The target is a bacterial YdhG-like domain-containing protein.

Target sequence: MAENKTKATDASIDAYIASRANAQQAADCLVLMTLLEKLTQHAPKMWGPSIVGFDSYRYTYDSGRSGEAPLAGFAIRGRELVVYLSCEDNDEPLFAKLGKHKMSKSCLYFKQLADLDLSVLEQLIVNSIQSVKRRYG

Starting antibody Fv: VH: EVQLVQSGAEVKKPGASVKVSCKASGYDDDDGDSHWVRQAPGQGLEWIGGIDFDYDERFYRRKFQGRVTMTADTSTSTVYMELSSLRSEDTAVYYCARESDTSRDAEYWGQGTLVTVSS VL: DVQVTQSPSSLSASVGDRVTITCRSSESIDPFFLGDYLSWYLHKPGKAPQLLIYEAYVRASGVPDRFSGSGSGTDFTLTISSLQPEDFATYYCQQSDDDTRTFGQGTKVEIK

Co-folded model of the target and the binder:
């Protein structure tokens, strides 16, 4: 009983991008996928209907509830792209150099990668991955 | 202290247009989007649309596309919402709102502008 | 568009009661990160709406700690731990999705 999970997963990501992204966002998504695959050493997978995630980690809330989340990931949210970051207080100087963006809790919003310094974004993602691994193992 | 002050109440006939203004004060730089929300009599809150100032973009709820135009005058810190082809069901209190720099939700609200559409 | 349904539509409670209001969205936007795009507003007649809770859990500035938010995925709850006379109002949840915002239909809280 052979399964087409790997091919279906790849087609699902392609379908997601095709259905949600404009041409500029689609190009940026390819850059993000290459970058996040490099930094995590894992191929992308869909997480729910709207998140492209790389690797995973297990978390536990104070209530004792636990679950899994992607170690790194991005999403298409209308005219914005989102990169998920676990930020530390000492990341503030990097955000000042990043370029045009908005932050909400763990979500870095931006319209296009051309507005950002990609090397600064890479460092923020590296810092986020390290922070998650330090906290959750 | 951030304040949003809206223009006064309007009475309009069906088929007319209305333009409501919303002047901001105490807001340093515009990192947050502007929004418009209305409440018709006996109804809940209804989001109409907004402005992304960083990219000078407008985004409207589908049911209002083609009838609503949102503009801004950054020199006076004023945003405008114009609703055309008015119907009686457009009678409502219209609120402007602004996001803070710490969240993607409307923290600052104007006092509301009553628009009455009657024949 | 995400659809958002609140329950109950209205309730009556006494000062000091614990009140809960639920909000269900048609789909989850961010179930794996604590960046849920769900907020709660209070609205009194003749007043502007007031942000109470954003990102599902975070109290807005100046909001008393008797207000708390919980939930994840598609199911969210606003709790008032000890109802006060000034809490008589209509409460709305709002979910952000892409470029749009969607309010629930509202829950009117009446003091007995």
């Amino acid at each position: 009983m052979a399964e087409n999970k790997t091919k279906a997963t790849d087609a699902s990501i392609d379908a997601y991008i095709a259905s949600r992204a404009n041409a500029q966002q689609a190009a940026d998504c390819l850059v993000l996928m290459t970058l996040l695959e490099k930094l995590t050493q894992h191929a992308p997978k869909m997480w729910g209907p709207s998140i492209v995630g790389f690797d995973s980690y297990r978390y536990t809330y104070d209530s004792g509830r636990s679950g899994e989340a992607p170690l790194a990931g991005f999403a298409i949210r209308g005219r914005e792209l989102v990169v998920y970051l676990s930020c530390e207080d000492n990341d503030e100087p990097l955000f000042a150099k990043l370029g045009k963006h908005k932050m909400s809790k763990s979500c870095l919003y931006f319209k296009q990668l051309a507005d950002l310094d990609l090397s600064v974004l890479e460092q923020l993602i590296v810092n986020s991955i390290q922070s998650v691994k330090r906290r959750y193992g | 202290e951030v304040q949003l002050v809206q223009s006064g109440a309007e009475v309009k006939k069906p088929g007319a247009s209305v333009k409501v203004s919303c002047k901001a004060s105490g807001y340093d730089d515009d990192d947050g989007d502007s929004h418009w929300v209305r409440q018709a009599p006996g109804q809940g809150l209804e989001w109409i649309g907004g402005i992304d100032f960083d990219y000078d973009e407008r985004f409207y709820r589908r049911k209002f596309q083609g009838r609503v135009t949102m503009t801004a005058d950054t020199s006076t810190s004023t945003v405008y919402m114009e609703l055309s082809s008015l119907r009686s069901e457009d009678t409502a209190v219209y609120y402007c709102a602004r996001e803070s720099d710490t969240s993607r939700d409307a923290e600052y609200w104007g006092q509301g502008t009553l628009v009455t559409v009657s024949s | 568009d995400v659809q958002v349904t609140q329950s109950p539509s209205s309730l009556s409670a006494s000062v000091g009661d614990r009140v809960t209001i639920t909000c269900r969205s048609s789909e989850s936007i961010d179930p794996f990160f604590l960046g849920d795009y769900l907020s709660w507003y209070l609205h009194k007649p003749g007043k502007a709406p007031q942000l109470l809770i954003y990102e599902a859990y975070v109290r807005a500035s100046g909001v008393p700690d008797r207000f708390s938010g919980s939930g994840s995925g598609t199911d969210f709850t606003l709790t008032i731990s000890s109802l006060q006379p000034e809490d008589f109002a209509t409460y709305y949840c709002q979910q952000s999705d892409d470029d749009t915002r969607t309010f629930g239909q509202g829950t009117k809280v009446e003091i007995k």

Nothing here is measured: all structures and outcomes are computed predictions.

The first trial combines heavy p.Tyr55Asp with light p.Glu55Tyr, each chain being numbered sequentially. Heavy Tyr55 lies against target Lys100 and Lys111 and hydrogen-bonds to Asp115, while light Glu55 hydrogen-bonds to target Ser104 and the Lys105 backbone. The variant is predicted to bind less tightly than the starting design and is set aside. It cannot be placed reliably on the target, but either swap could remove useful hydrogen bonds.

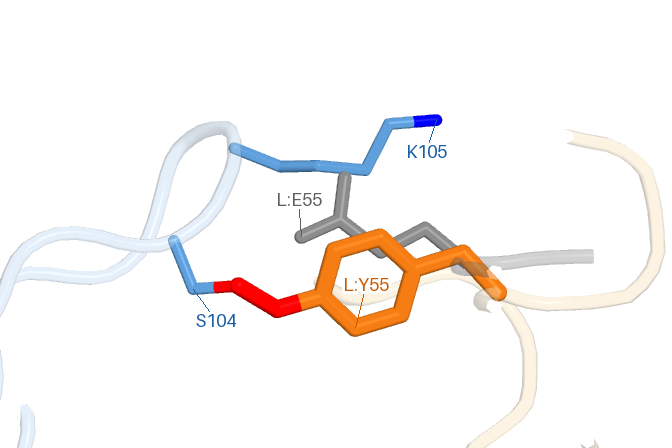
Light p.Glu55Tyr beside target Ser104 and Lys105, with the old side chain gray, the new one orange and the target's residues blue. Here and below, any dashes link polar atoms that lie close in one sampled model; the description keeps to bonds found in a majority of the models.

The second trial introduces light p.Leu34Phe and p.Val58Lys. Light Leu34 rests on target Tyr61, and light Val58 grazes target Lys105. With these swaps, the modelled binder holds the target less firmly, so the starting design stays. No dependable pose emerges. The larger ring may fit poorly, or the added lysine may repel target Lys105.

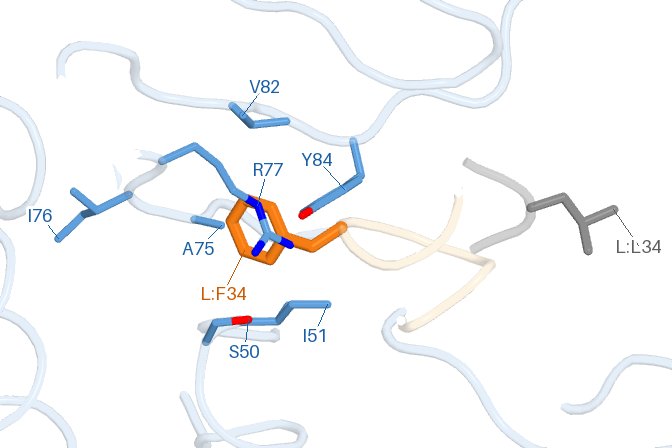
Light p.Leu34Phe, laid onto the earlier pose, with target Ile51, Arg77 and Tyr84.

The third trial pairs heavy p.Arg104Phe with light p.Asp98Arg. Heavy Arg104 forms a salt bridge with target Glu80 and leans on Tyr109, while light Asp98 contacts target Arg77 and hydrogen-bonds to the Gly78 backbone. Against the starting design, the prediction is worse, and neither swap is kept. The geometry is uncertain, but phenylalanine cannot form the salt bridge, and the new arginine would bring like charge toward target Arg77.

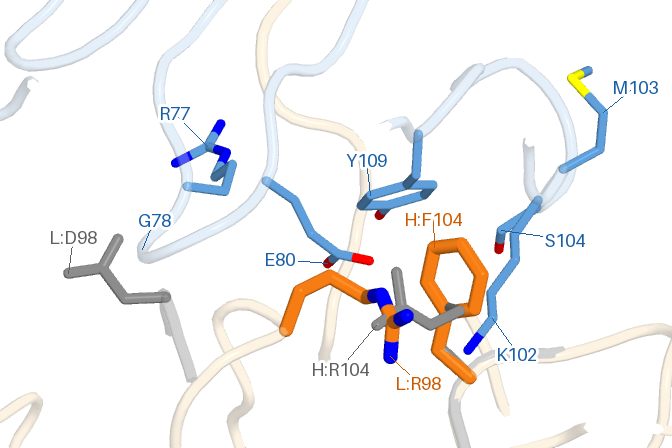
Light p.Asp98Arg and heavy p.Arg104Phe, laid onto the earlier pose, with target Arg77, Gly78, Glu80 and Tyr109.

The fourth trial makes heavy p.Asp33Thr and light p.Gly35Glu. Heavy Asp33 forms a salt bridge with target Lys102, and light Gly35 just reaches target Cys107. There is reason to expect stronger binding, and this variant becomes the best design so far. Heavy Thr33 only brushes target Arg79, whereas light Glu35 settles against target Cys107 and hydrogen-bonds to Tyr109. Heavy Ser100 gains a backbone hydrogen bond to target Lys102, and light Asp30 leaves target Tyr84. Glutamate plausibly fills space that glycine leaves empty, although the two contributions cannot be separated.

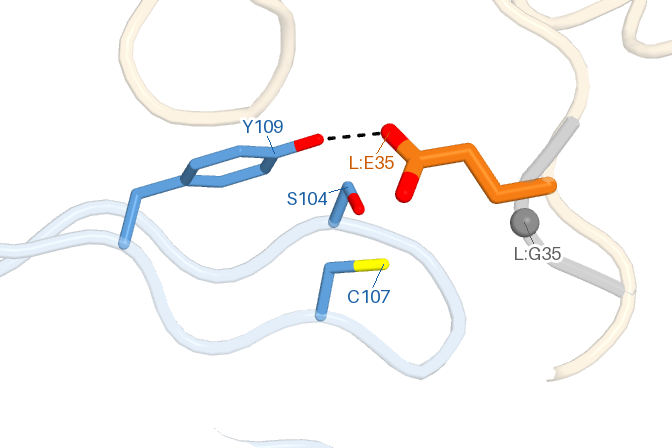
Light p.Gly35Glu with target Ser104, Cys107 and Tyr109.

The fifth trial applies light p.Phe32Met and p.Asp99Gly. Light Phe32 sits on target Ile51, while light Asp99 contacts target Gly78 and holds Arg79 by a salt bridge and a hydrogen bond to its backbone. The variant is predicted to bind far less tightly than the best design so far and is dropped. Its placement is unresolved, but glycine cannot pair with arginine, and flexible methionine may pack less well than the ring.

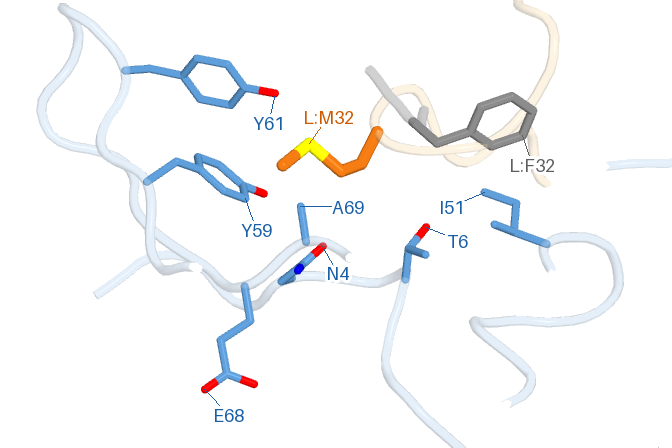
Light p.Phe32Met, laid onto the earlier pose, with target Thr6, Ile51 and Ala69.

The sixth trial alters CDR-H3 through heavy p.Asp101Ser and p.Ser103Thr. Heavy Asp101 skims target Lys102 and Met103, and the backbone of heavy Ser103 hydrogen-bonds to that lysine. With these swaps, the modelled binder holds the target more firmly, and both are carried forward. Heavy Ser101 remains peripheral, and heavy Thr103 keeps the bond. New hydrogen bonds join the backbones of heavy Thr102 and target Met103, and link light Asp30 to target Tyr84, while heavy Asp54 loses its packing against target Lys100. The benefit may be indirect, arising from the loop's shape.

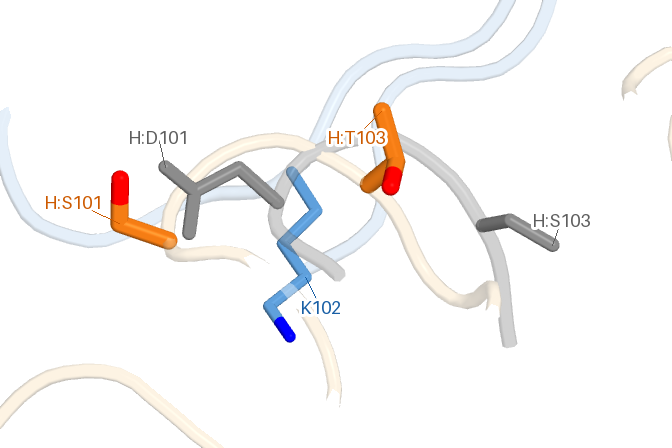
Heavy p.Ser103Thr and p.Asp101Ser with target Lys102.

The seventh trial combines heavy p.Arg104Ser with light p.Asp36Ser. Heavy Arg104 pairs with target Glu80 and lies along Lys102 and Tyr109, while light Asp36 hydrogen-bonds to target Ser104. Against the best design so far, the prediction is far worse, and the pair is discarded. No trustworthy pose is available. Both variants lacking heavy Arg104 fall behind, which suggests that its charge and reach matter, although each carries a second swap.

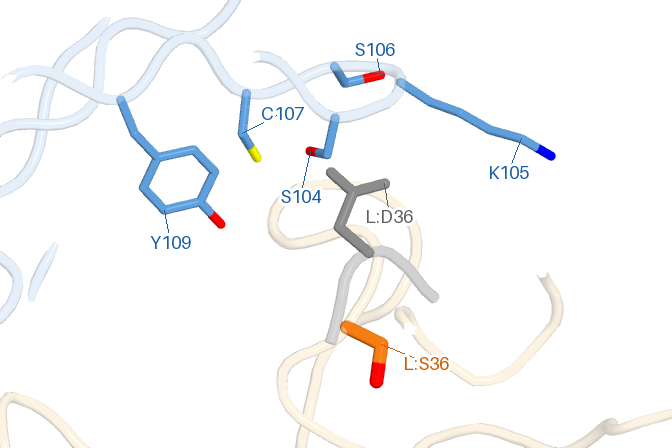
Light p.Asp36Ser with target Ser104, Lys105 and Ser106.

The eighth trial brings in heavy p.Asp30Thr and light p.Phe32Ile. The backbone of heavy Asp30 hydrogen-bonds to target Lys100, and light Phe32 now covers target Asn4, Thr6, Trp47, Ile51, Ala69 and Pro70. There is reason to expect stronger binding, so both swaps join the best design so far. Heavy Thr30 has no lasting contact, while light Ile32 keeps target Thr6, Trp47, Ala69 and Pro70. Heavy Asp31 gains a salt bridge with target Lys102, and heavy Thr102 loses its bond to target Met103. A compact, branched side chain may suit this largely nonpolar patch, or the new salt bridge may account for the gain.

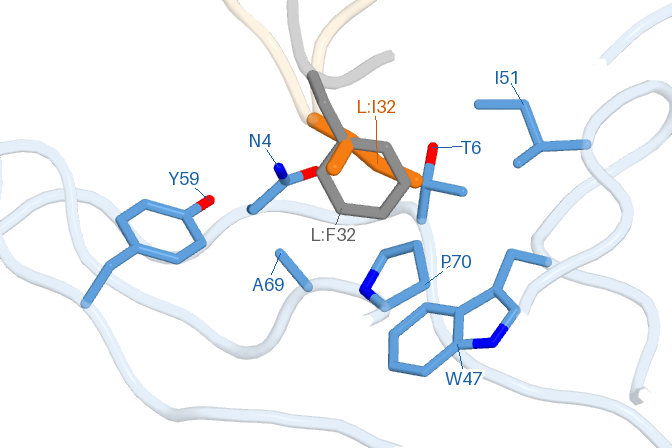
Light p.Phe32Ile with target Thr6, Trp47, Ile51, Ala69 and Pro70.

The ninth trial pairs the reversion heavy p.Thr33Asp with light p.Pro31Glu. Heavy Thr33 has no stable partner, and light Pro31 grazes target Arg65. The variant is predicted to bind far less tightly and is not kept. Heavy Asp33 forms salt bridges with target Arg79 and Lys111, and light Glu31 hydrogen-bonds to the backbone of target Lys5. However, heavy Glu57 loses its bridges to the same two basic residues, and heavy Asp31 loses its bridge to target Lys102. The added acid may compete with its neighbours, and removing proline may loosen CDR-L1.

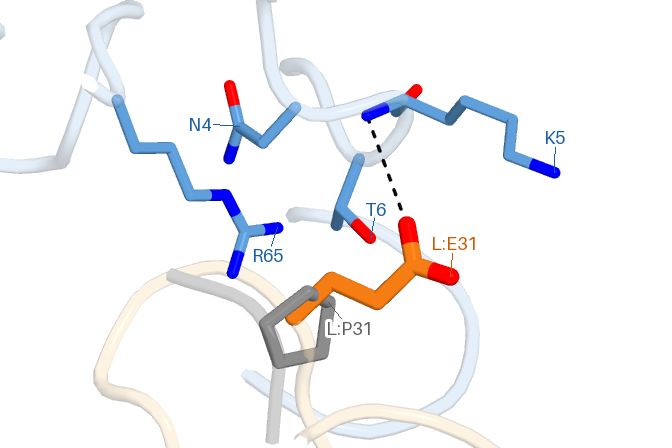
Light p.Pro31Glu with target Asn4, Lys5, Thr6 and Arg65.

The tenth trial makes heavy p.Tyr55Arg and light p.Ala56Val. Heavy Tyr55 still lies against target Lys100 and Lys111 and bonds to Asp115, whereas light Ala56 has no persistent contact. With these swaps, the modelled binder holds the target less firmly, and the best design so far stands. Heavy Arg55 touches target Lys111 and hydrogen-bonds to Gln24 and Gln112, but heavy Glu57 loses its bridge to that lysine. Since light Val56 remains unengaged, the likelier cause is a positive charge replacing a ring beside two lysines.

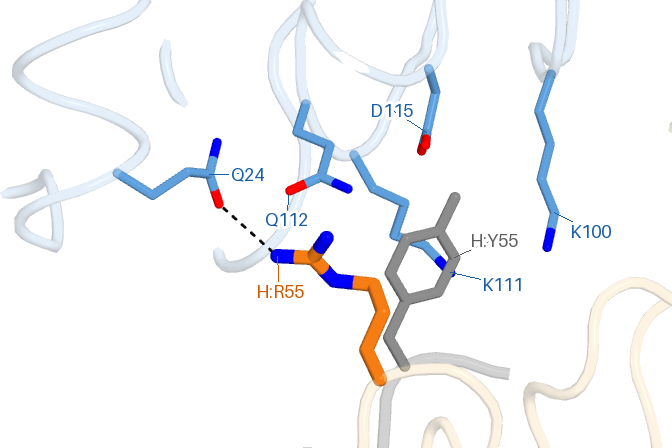
Heavy p.Tyr55Arg with target Gln24, Lys100, Lys111, Gln112 and Asp115.

The eleventh trial combines heavy p.Thr103Val with light p.Asp99Gly. Heavy Thr103 bonds through its backbone to target Lys102, and light Asp99 engages target Gly78 and Arg79. Against the best design so far, the prediction is worse, so neither is retained. Heavy Val103 preserves the backbone bond, but light Gly99 scarcely reaches its former partners. Light Tyr37 gains target Arg77, while light Ile32 loses target Trp47 and Ala69. As in the fifth trial, losing the aspartate's hold on target Arg79 is a plausible cause.

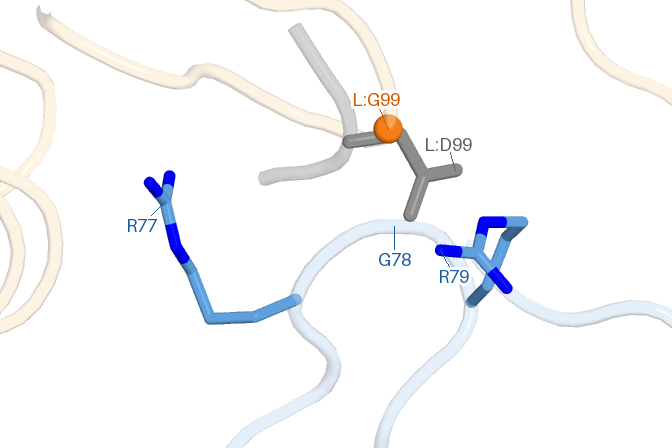
Light p.Asp99Gly with target Arg77, Gly78 and Arg79.

The twelfth trial applies light p.Pro31Ile and p.Tyr37Ile. Light Pro31 brushes target Arg65, and light Tyr37 rests on target Tyr109. There is reason to expect binding that is neither stronger nor weaker, and the best design so far is unchanged. Light Ile31 leans on target Arg65 and bonds through its backbone to target Tyr61, while light Ile37 makes no consistent contact. Light Glu35 regains a hydrogen bond to target Tyr109, and light Ile32 loses target Trp47. Gains and losses may simply cancel.

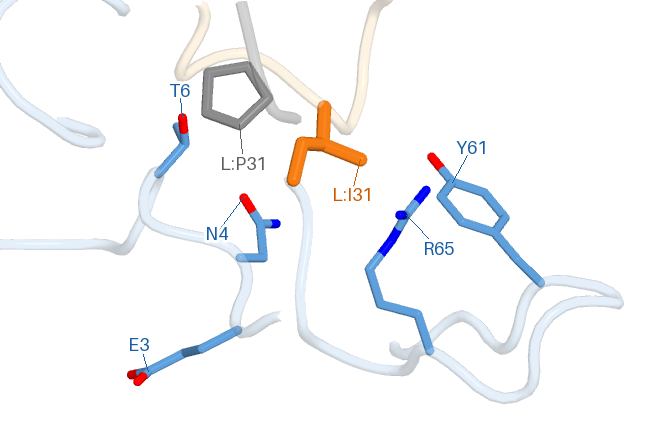
Light p.Pro31Ile with target Thr6, Tyr61 and Arg65.

The thirteenth trial joins heavy p.Tyr55Arg to the reversion light p.Ile32Phe. Heavy Tyr55 spans target Lys100, Lys111 and Asp115, and light Ile32 covers target Thr6, Trp47, Ala69 and Pro70. The variant is predicted to bind less tightly and is set aside. Heavy Arg55 keeps only target Lys111, and light Phe32 exchanges target Trp47 and Ala69 for Ile51. The lost tyrosine contacts could explain the decline, so phenylalanine's share is unclear.

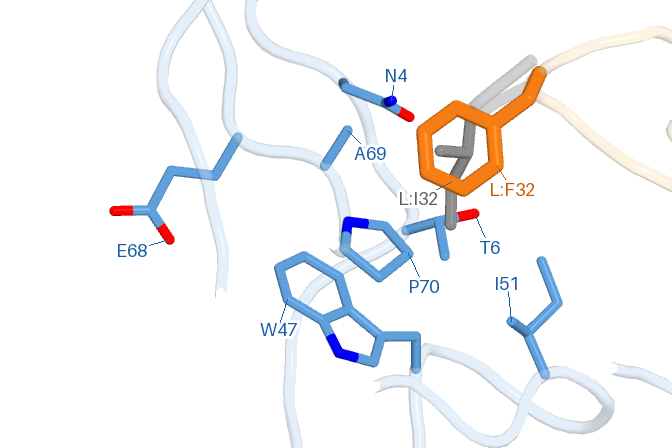
Light p.Ile32Phe with target Thr6, Trp47, Ile51, Ala69 and Pro70.

The fourteenth trial pairs heavy p.Tyr55Arg with light p.Asp30Pro. Heavy Tyr55 has the same partners, and light Asp30 lies at the edge of target Ile51, Arg77 and Tyr84. With these swaps, the modelled binder holds the target far less firmly, and both are dropped. The binder shifts, leaving heavy Arg55 on target Lys111 and light Pro30 just touching target Thr6, and heavy Glu57 loses its bridge to that lysine. The drop exceeds those of the other heavy Arg55 variants, suggesting that proline adds a cost, perhaps by constraining CDR-L1.

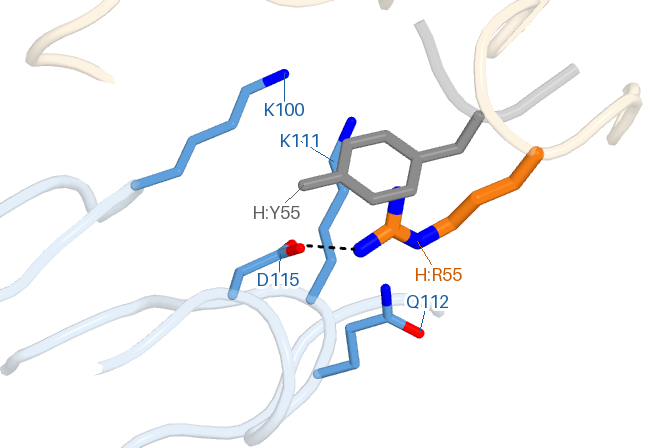
Heavy p.Tyr55Arg with target Lys100, Lys111, Gln112 and Asp115.

The fifteenth trial introduces light p.Tyr37Asp and p.Asp99Glu. Light Tyr37 lies against target Tyr109, and light Asp99 holds both the side chain and backbone of target Arg79. Against the best design so far, the prediction is far worse, and neither is adopted. The pose moves, with light Asp37 only skimming target Ser104 and light Glu99 hardly meeting target Gly78 and Arg79. Light Ile32 and light Asp98 also lose packing. Glutamate may be too long for this site despite its conserved charge, though the other swap may contribute.

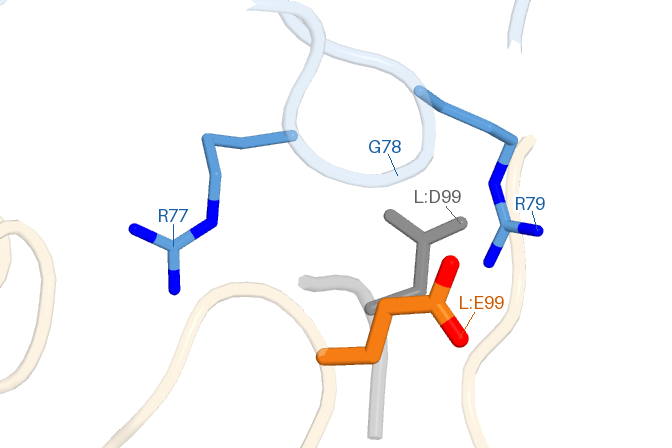
Light p.Asp99Glu with target Arg77, Gly78 and Arg79.

The best design overall comes from the eighth trial. It carries heavy p.Asp30Thr, p.Asp33Thr, p.Asp101Ser and p.Ser103Thr, with light p.Phe32Ile and p.Gly35Glu. It is predicted to bind far better than the starting design, with moderate confidence in the modelled interface.

Final sequence: VH: EVQLVQSGAEVKKPGASVKVSCKASGYDDTDGTSHWVRQAPGQGLEWIGGIDFDYDERFYRRKFQGRVTMTADTSTSTVYMELSSLRSEDTAVYYCARESSTTRDAEYWGQGTLVTVSS VL: DVQVTQSPSSLSASVGDRVTITCRSSESIDPIFLEDYLSWYLHKPGKAPQLLIYEAYVRASGVPDRFSGSGSGTDFTLTISSLQPEDFATYYCQQSDDDTRTFGQGTKVEIK

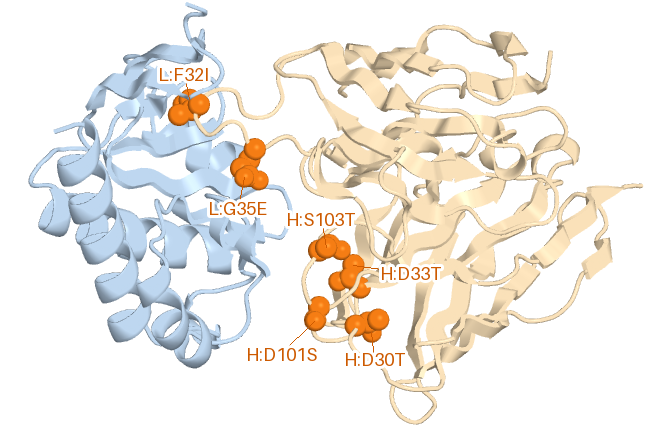
The whole final complex, with the target pale blue, the binder pale orange and the side chains that differ from the start as orange spheres.

The predictions favor a binder that meets this target's basic surface with well-placed acids. Heavy Asp52 and Glu57 pair with target Arg79 and Lys111, heavy Asp54 with target Lys100, and heavy Asp31 and Glu99 with target Lys102, which the CDR-H3 backbone also holds. They favor a short acid at light 99 for target Arg79, tyrosine at heavy 55 to lie along the lysines and bond to target Asp115, and arginine at heavy 104 for target Glu80. CDR-L1 supplies the packing: hydrophobic light Ile32, Phe33 and Leu34 cover the region around target Trp47, Tyr61 and Pro70, and light Glu35 reaches target Cys107.

Because all swaps come in pairs, preferences at single positions remain inferences. With that caution, the predictions disfavor positive charge at heavy 55 or light 98, loss of heavy Arg104, glycine or glutamate at light 99, and proline at light 30. Nor do they reward acidity for its own sake: every retained pair replaces a heavy-chain aspartate, at position 30, 33 or 101, with a small, neutral, polar residue.